Designing a minibinder against a Clostridium GntR family regulator

The target is a DNA-binding GntR family transcriptional regulator from Clostridium.

Target sequence: MNFDNNSILFLSSLSDYYNSDNIRSNVNEFKLISSSDELGKLLQVEVNSHVWLIKRVRYIDFHPIHTEEIYMPYSLFPNLKTEDCESSLLSYIESQYDYKISHGIRTVSPVKLNKYESDLLDLPNESVVMQIENVGYLTNSRVYEYSISKSRESKFQYYCRR

Starting binder sequence: GDDDEEYRAMLRVAAQQVLWALSHNGADSDDAPAIAKLERDDDNYRLKIIVFGEPLTEEQRRQQRERIREIAELIEELDS

Computed backbone of the complex, before any changes:
Amino acid sequence: MNFDNNSILFLSSLSDYYNSDNIRSNVNEFKLISSSDELGKLLQVEVNSHVWLIKRVRYIDFHPIHTEEIYMPYSLFPNLKTEDCESSLLSYIESQYDYKISHGIRTVSPVKLNKYESDLLDLPNESVVMQIENVGYLTNSRVYEYSISKSRESKFQYYCRR
Amino acid sequence: GDDDEEYRAMLRVAAQQVLWALSHNGADSDDAPAIAKLERDDDNYRLKIIVFGEPLTEEQRRQQRERIREIAELIEELDS
């Protein structure tokens, strides 16, 4: 199945493109960490600030689509729970808080998977996939997210289908 | 080597898809609310995209036209 990659040019979630009944998530890690200096610069928080670390794999129709490693400031989301990470975090942010999302800055690069990542995506070891880093901003200029996704699907298609 | 060619091929596909989307837009929809640019650091290229929750301003649309040319040049360079 080829994916339509309009999502890279839009603030959107998987449910904008797929039937939500066919979307599954496996949350492999959900914990509170202390921010490093580098992470703090990305999230605009002081070093040692509390940050949620979320690692998950999203599935469509039993097939892994991408892995995600997501960092969110605790101060913005003190009530985040594992179950919130099992569906759209974008929807969670927009529905549970008064926050409004302004924009995202995405960096696209190819990366080679290690064995763990390859196994998660059901791909040969050392497969090269598309990595998208995202820094998400609220309208009040605060950063709500830094995330790294690595996608099993390697193409971004915008063609009109014929 | 082979890894280099695979990396360049994947980046080329991403750049080509973004160029197509930015140049052609959906026939019945507004322009994508995004600006793409190419960044080069030594021998590496990165495609950076700013995605907005609002339609682009006129100044942002003008910048997008310049970015479209830069992406087209990247595609030619990656094909060589």

All structures and outcomes here are computed predictions, and none comes from an experiment.

Round 1. Q: Binder Ala21, in helix 1, grazes target Leu9, while Ile49, in strand 2, rests against target Ile8 and Leu9 and shares a backbone hydrogen bond with target Arg106. What do Ala21Met and Ile49Asp do together? A: They are predicted to impair binding severely, so the starting design remains the parent, the best design so far. No reliable bound arrangement emerges. Burying a charge among hydrophobic side chains is a likely cost, though this round cannot separate the substitutions.

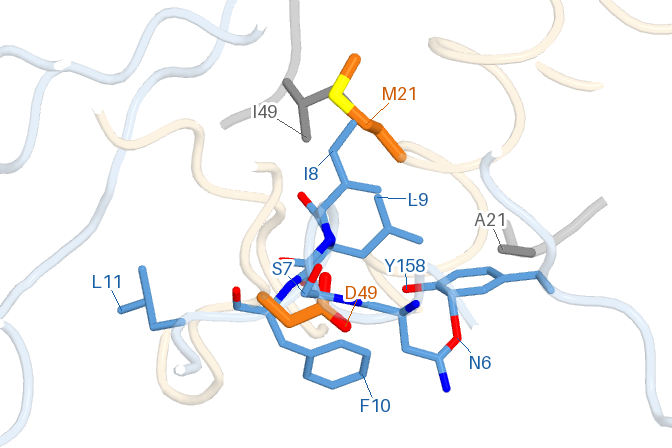
Ile49Asp and Ala21Met overlaid on the parent's pose near target Ile8, Leu9 and Phe10, with old side chains gray, new ones orange and target residues blue. These views use one predicted model apiece and draw its polar contacts as dashes; only those that persist from model to model count as bonds in the text.

Round 2. Q: In binder strand 2, Leu47 makes a backbone hydrogen bond with target Val108. How does Leu47Lys fare? A: It is expected to reduce affinity greatly and is dropped. The binder can no longer be placed with confidence. Lysine could make the same backbone bond, so the trouble presumably lies in exchanging a hydrophobic side chain for a charged one.

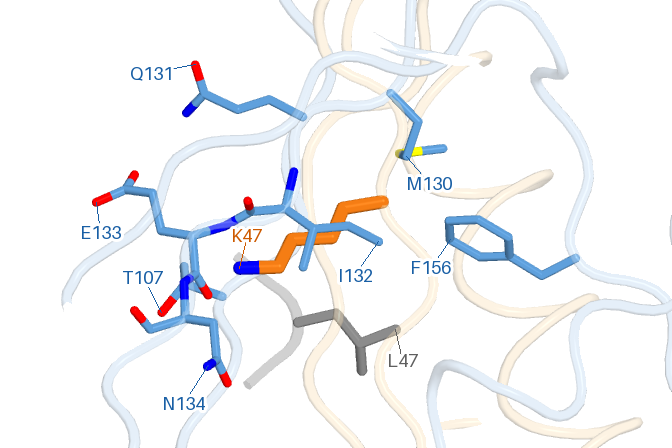
Leu47Lys overlaid on the parent's pose, with target Thr107, Met130, Ile132 and Phe156.

Round 3. Q: Tyr7, in the binder's first helix, lies against target Pro110. What follows from Tyr7Trp? A: Predicted binding is about the same, and the parent stays. Tryptophan also lies against Pro110, suggesting that either aromatic face suits the proline ring.

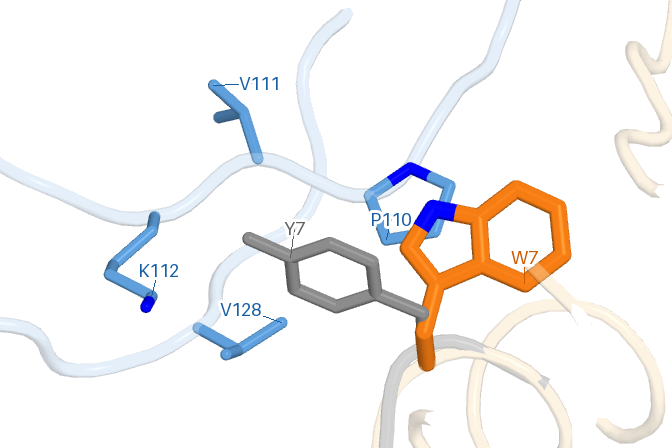
Tyr7Trp with target Pro110, Lys112 and Val128.

Round 4. Q: Binder Ile50, in strand 2, touches target Ile105. What does Ile50Leu do? A: Expected affinity hardly moves, so isoleucine is retained. Leucine still touches target Ile105, as seems reasonable for a hydrophobic residue of equal size. Changes elsewhere may balance out: binder Glu6 gains a hydrogen bond to the backbone of target Val128, while binder Val51 loses contact with target Leu11 and Arg106.

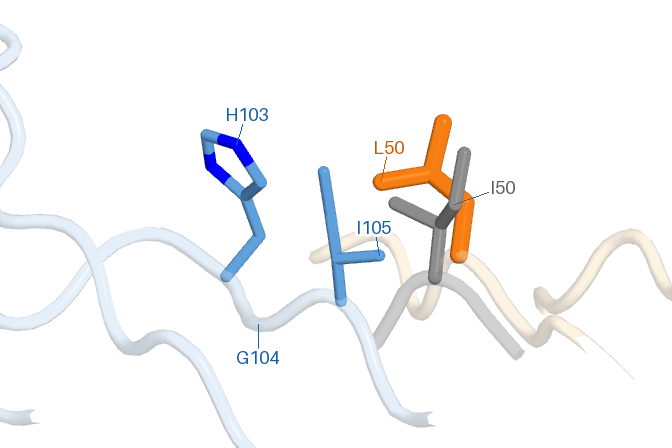
Ile50Leu with target His103, Gly104 and Ile105.

Round 5. Q: Binder Val51, in strand 2, nestles among target Leu9, Phe10, Leu11 and Arg106, its backbone bonded to target Gly104. What if Val51Phe is combined with Tyr7Arg, at the helix position facing target Pro110? A: The pair is predicted to impair binding severely and is discarded. No dependable complex is modelled. Phenylalanine may be too bulky for valine's space, and arginine may cover proline less well than a ring does; either could be responsible.

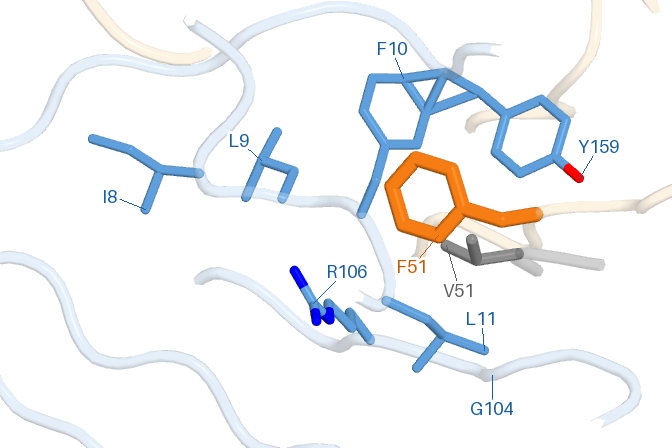
Val51Phe with target Leu9, Phe10, Leu11 and Arg106.

Round 6. Q: What does Ile49Asp do alone, at the binder strand position touching target Ile8 and Leu9? A: It is expected to reduce affinity sharply, leaving the parent in place. Again the binder finds no convincing position. This substitution is thus enough to produce a loss like that of round 1, probably because aspartate must shed water to enter a hydrophobic patch. The effect of Ala21Met remains unknown.

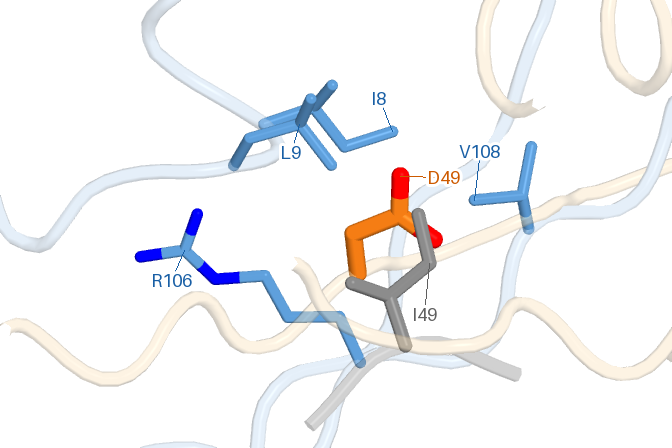
Ile49Asp overlaid on the parent's pose, with target Ile8, Leu9, Arg106 and Val108.

Round 7. Q: Asp31 sits in a binder loop and has no lasting contact with the target. What comes of Asp31Glu? A: It is predicted to improve binding greatly, and this variant becomes the parent. Glutamate only brushes target Phe10, and binder Gln17 loses its contact with target Lys155. These contacts do not explain so large a gain. Perhaps the longer side chain, with the same charge, suits the loop's conformation better.

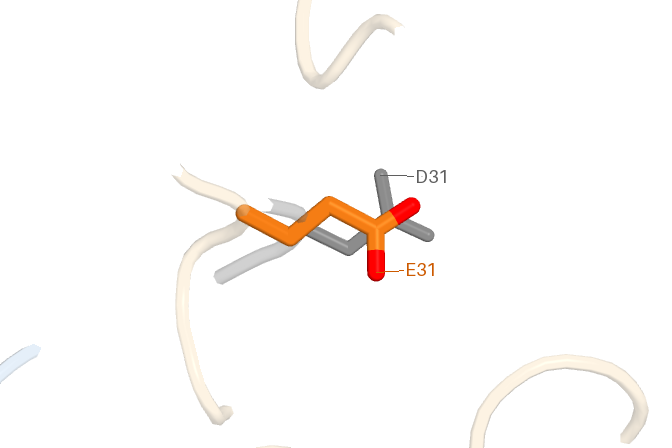
Asp31Glu, with no target residue near enough to be shown.

Round 8. Q: In the parent, binder Leu22 in helix 1 meets target Leu9, and binder Ile49 meets target Ile8 and Leu9. How do Leu22Ile and Ile49Gln turn out? A: Together they are expected to reduce affinity greatly, and neither is kept. The binder shifts, and its Ile22 has no steady partner. Its Gln49 keeps the backbone bond to target Arg106 and leans on that residue, leaving Ile8 and Leu9. Binder Ala32 also parts from target Leu9 and Phe10. Uncovering this hydrophobic patch is the likely cost, though each substitution's share is unclear.

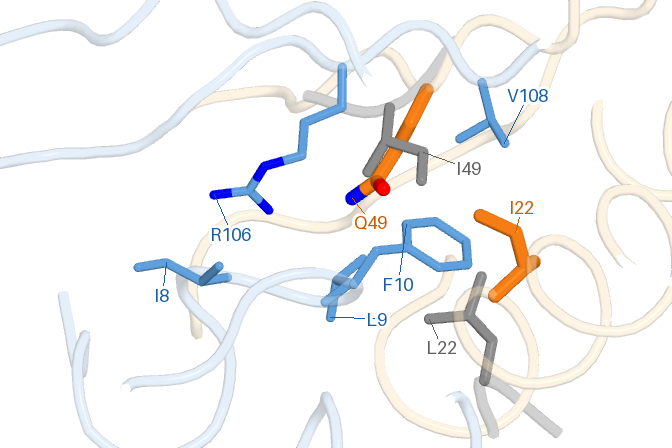
Ile49Gln and Leu22Ile with target Ile8, Leu9, Phe10 and Arg106.

Round 9. Q: Binder Leu11, in helix 1, only skims target Val108 and Met130, and binder Gly53, in a loop, shares a backbone hydrogen bond with target Ser102. What about Leu11Val with Gly53Ala? A: This combination is expected to enhance affinity, and both substitutions join Glu31 in the new parent. Binder Val11 settles against target Pro110, while Ala53 keeps the hydrogen bond and adds packing against target Ser102, although binder Leu47 no longer packs against target Val108. Small nonpolar side chains may fit these spots more closely, but neither can be credited alone.

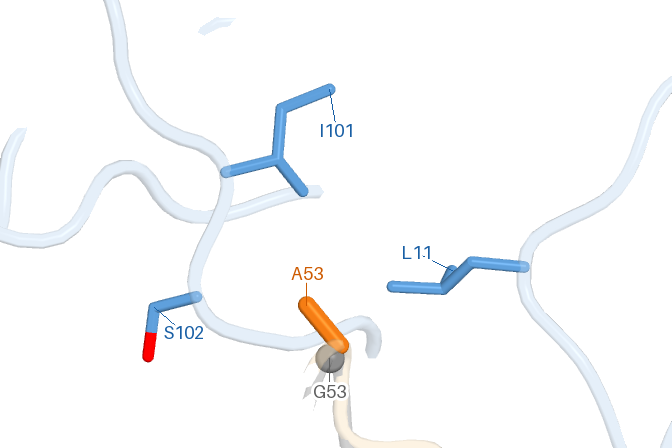
Gly53Ala with target Leu11, Ile101 and Ser102.

Round 10. Q: Gln17, in binder helix 1, makes only glancing contact with target Phe156. What is the effect of Gln17Arg? A: Arginine is predicted to impair binding severely, so glutamine stays. The new side chain forms a salt bridge with target Glu153, hydrogen bonds to the backbone of target Asp4 and touches target Ile8 and Met130. However, the binder moves, separating its Asp3, Glu6 and Tyr7 from target Lys112, Val128 and Pro110, respectively. Although Glu6 now pairs with Lys112, the new contacts apparently fail to repay what the shift costs.

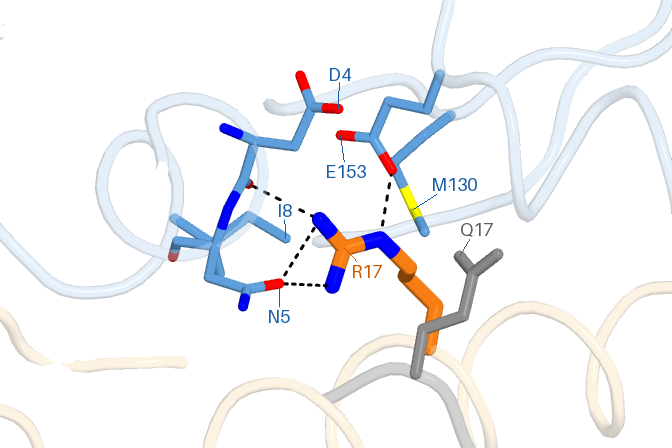
Gln17Arg, with the parent overlaid on the new pose, near target Asp4, Ile8, Met130 and Glu153.

Round 11. Q: Binder Asp3, in helix 1, forms a salt bridge with target Lys112, whereas binder Ile35, in strand 1, has no regular target contact. What happens with Asp3Glu and Ile35Leu? A: They are expected to reduce affinity and are set aside. Neither new residue holds a contact with the target. Losing the salt bridge is a plausible cause, since charge pairing depends on geometry, but Leu35 could also affect the binder's own fold.

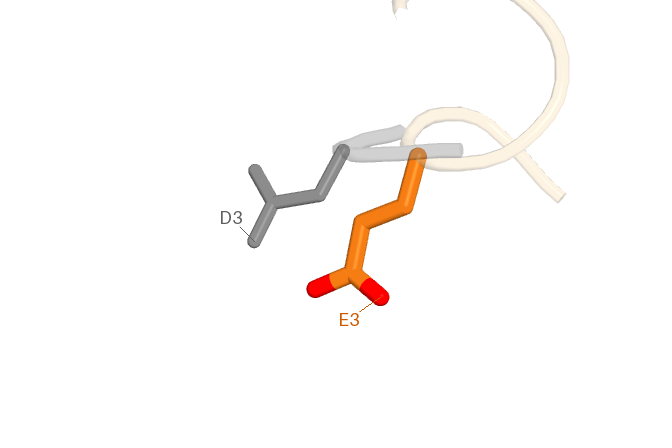
Asp3Glu, with the parent overlaid on the new pose and no target residue close enough to draw.

Round 12. Q: Binder Arg46, in strand 2, leans on target Thr107. Where does Arg46Ile lead? A: Binding is predicted to be essentially unchanged, and the parent stands. Isoleucine lightly touches target Thr107 and Val108. Binder Leu47 regains packing against Val108 while binder Lys48 loses it against Thr107, which may amount to an even trade.

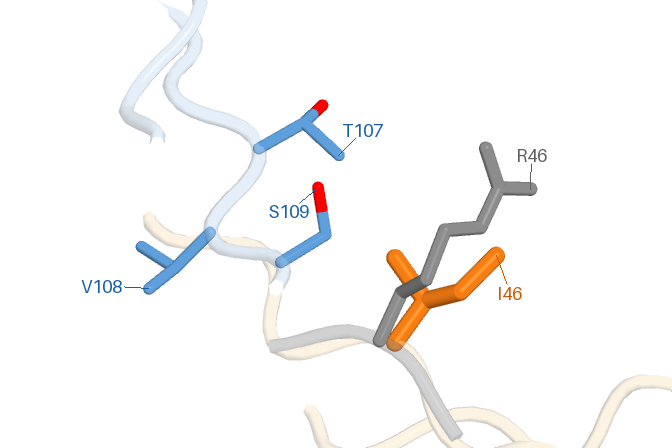
Arg46Ile with target Thr107, Val108 and Ser109.

Round 13. Q: Binder Phe52, in strand 2, lies against target His103, and its neighbour Ala53 touches and hydrogen bonds with target Ser102. What do Phe52Gln and Ala53Arg bring? A: The pair is predicted to impair binding and is not carried forward. Binder Gln52 still meets target His103, though binder Ile50 no longer does. Arg53 keeps its backbone bond, reaches target Leu11 and forms a salt bridge with target Glu94. That charge pair may be worth less than the aromatic ring or alanine's close fit, but the two effects are not separated.

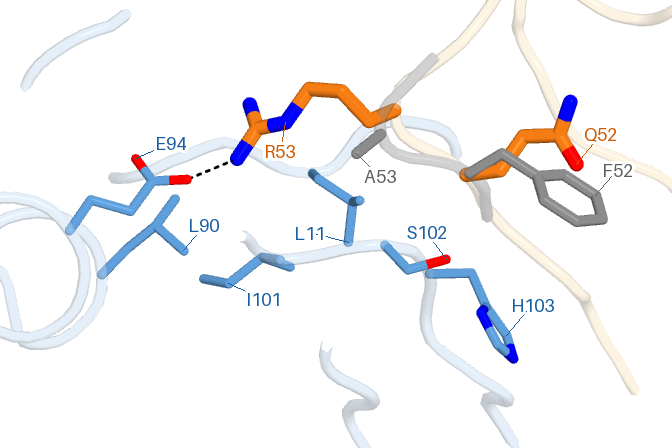
Ala53Arg and Phe52Gln with target Leu11, Glu94, Ser102 and His103.

Round 14. Q: Binder Ile49 still sits against target Ile8 and Leu9, its backbone paired with target Arg106. How does Ile49His compare? A: Histidine is expected to reduce affinity greatly, and the parent is unchanged. No trustworthy placement results. Like aspartate and glutamine, histidine is polar and shaped unlike isoleucine, which suggests that this patch wants an aliphatic partner.

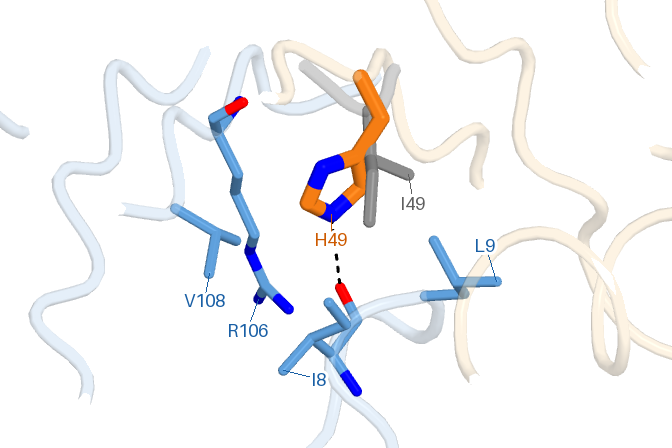
Ile49His with target Ile8, Leu9, Arg106 and Val108.

Round 15. Q: Binder Val51 contacts target Leu9, Phe10, Leu11 and Arg106, while Ser80, at the binder's C terminus, makes no persistent target contact. What results from Val51Glu with Ser80Arg? A: They are predicted to impair binding severely and are rejected. Binder Glu51 keeps target Phe10 and the backbone bond to target Gly104, and gains a salt bridge with target Arg106, but leaves both leucines. The binder shifts, pulling its Ala32 and Pro33 off the same patch. Lost hydrophobic packing probably outweighs the charge pair, though a contribution from Ser80Arg cannot be excluded.

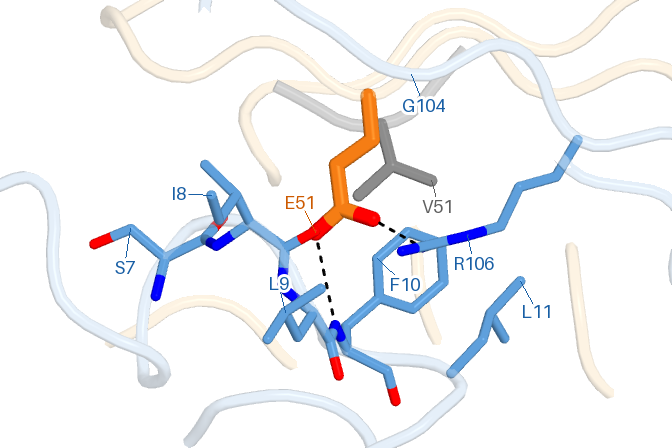
Val51Glu with target Leu9, Phe10, Leu11, Gly104 and Arg106.

The best design overall comes from round 9. It carries Leu11Val, Asp31Glu and Gly53Ala, which together are expected to enhance affinity greatly over the start, and its interface is modelled with confidence.

Final binder sequence: GDDDEEYRAMVRVAAQQVLWALSHNGADSDEAPAIAKLERDDDNYRLKIIVFAEPLTEEQRRQQRERIREIAELIEELDS

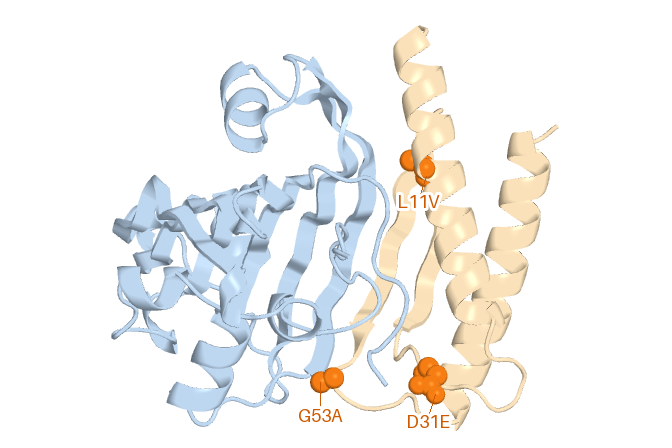
The final complex, with the target pale blue, the binder pale orange and side chains that differ from the start as orange spheres.

What, then, does this target want? The predictions favor a binder whose backbone at positions 47, 49, 51 and 53 pairs with target Val108, Arg106, Gly104 and Ser102. They favor leucine at 47 and compact hydrophobic side chains, isoleucine at 49 and valine at 51, against the target loop from Ile8 to Leu11. Binder Leu22, Ala32 and Pro33 help cover that loop, and glutamate is strongly preferred to aspartate at 31, for reasons the contacts leave open.

Along the binder helix, the favored design has Asp3 paired with target Lys112, and an aromatic residue at 7 and Met10 over target Pro110 and Val128. Binder Val11 and Ala53 are favored as a pair, while positions 7, 46 and 50 tolerate tryptophan, isoleucine and leucine, respectively. The predictions argue against lysine at binder position 47, arginine at 17, polar residues at 49 and, on the evidence of paired substitutions, bulk or charge at 51. They also discourage adding salt bridges at the expense of existing packing.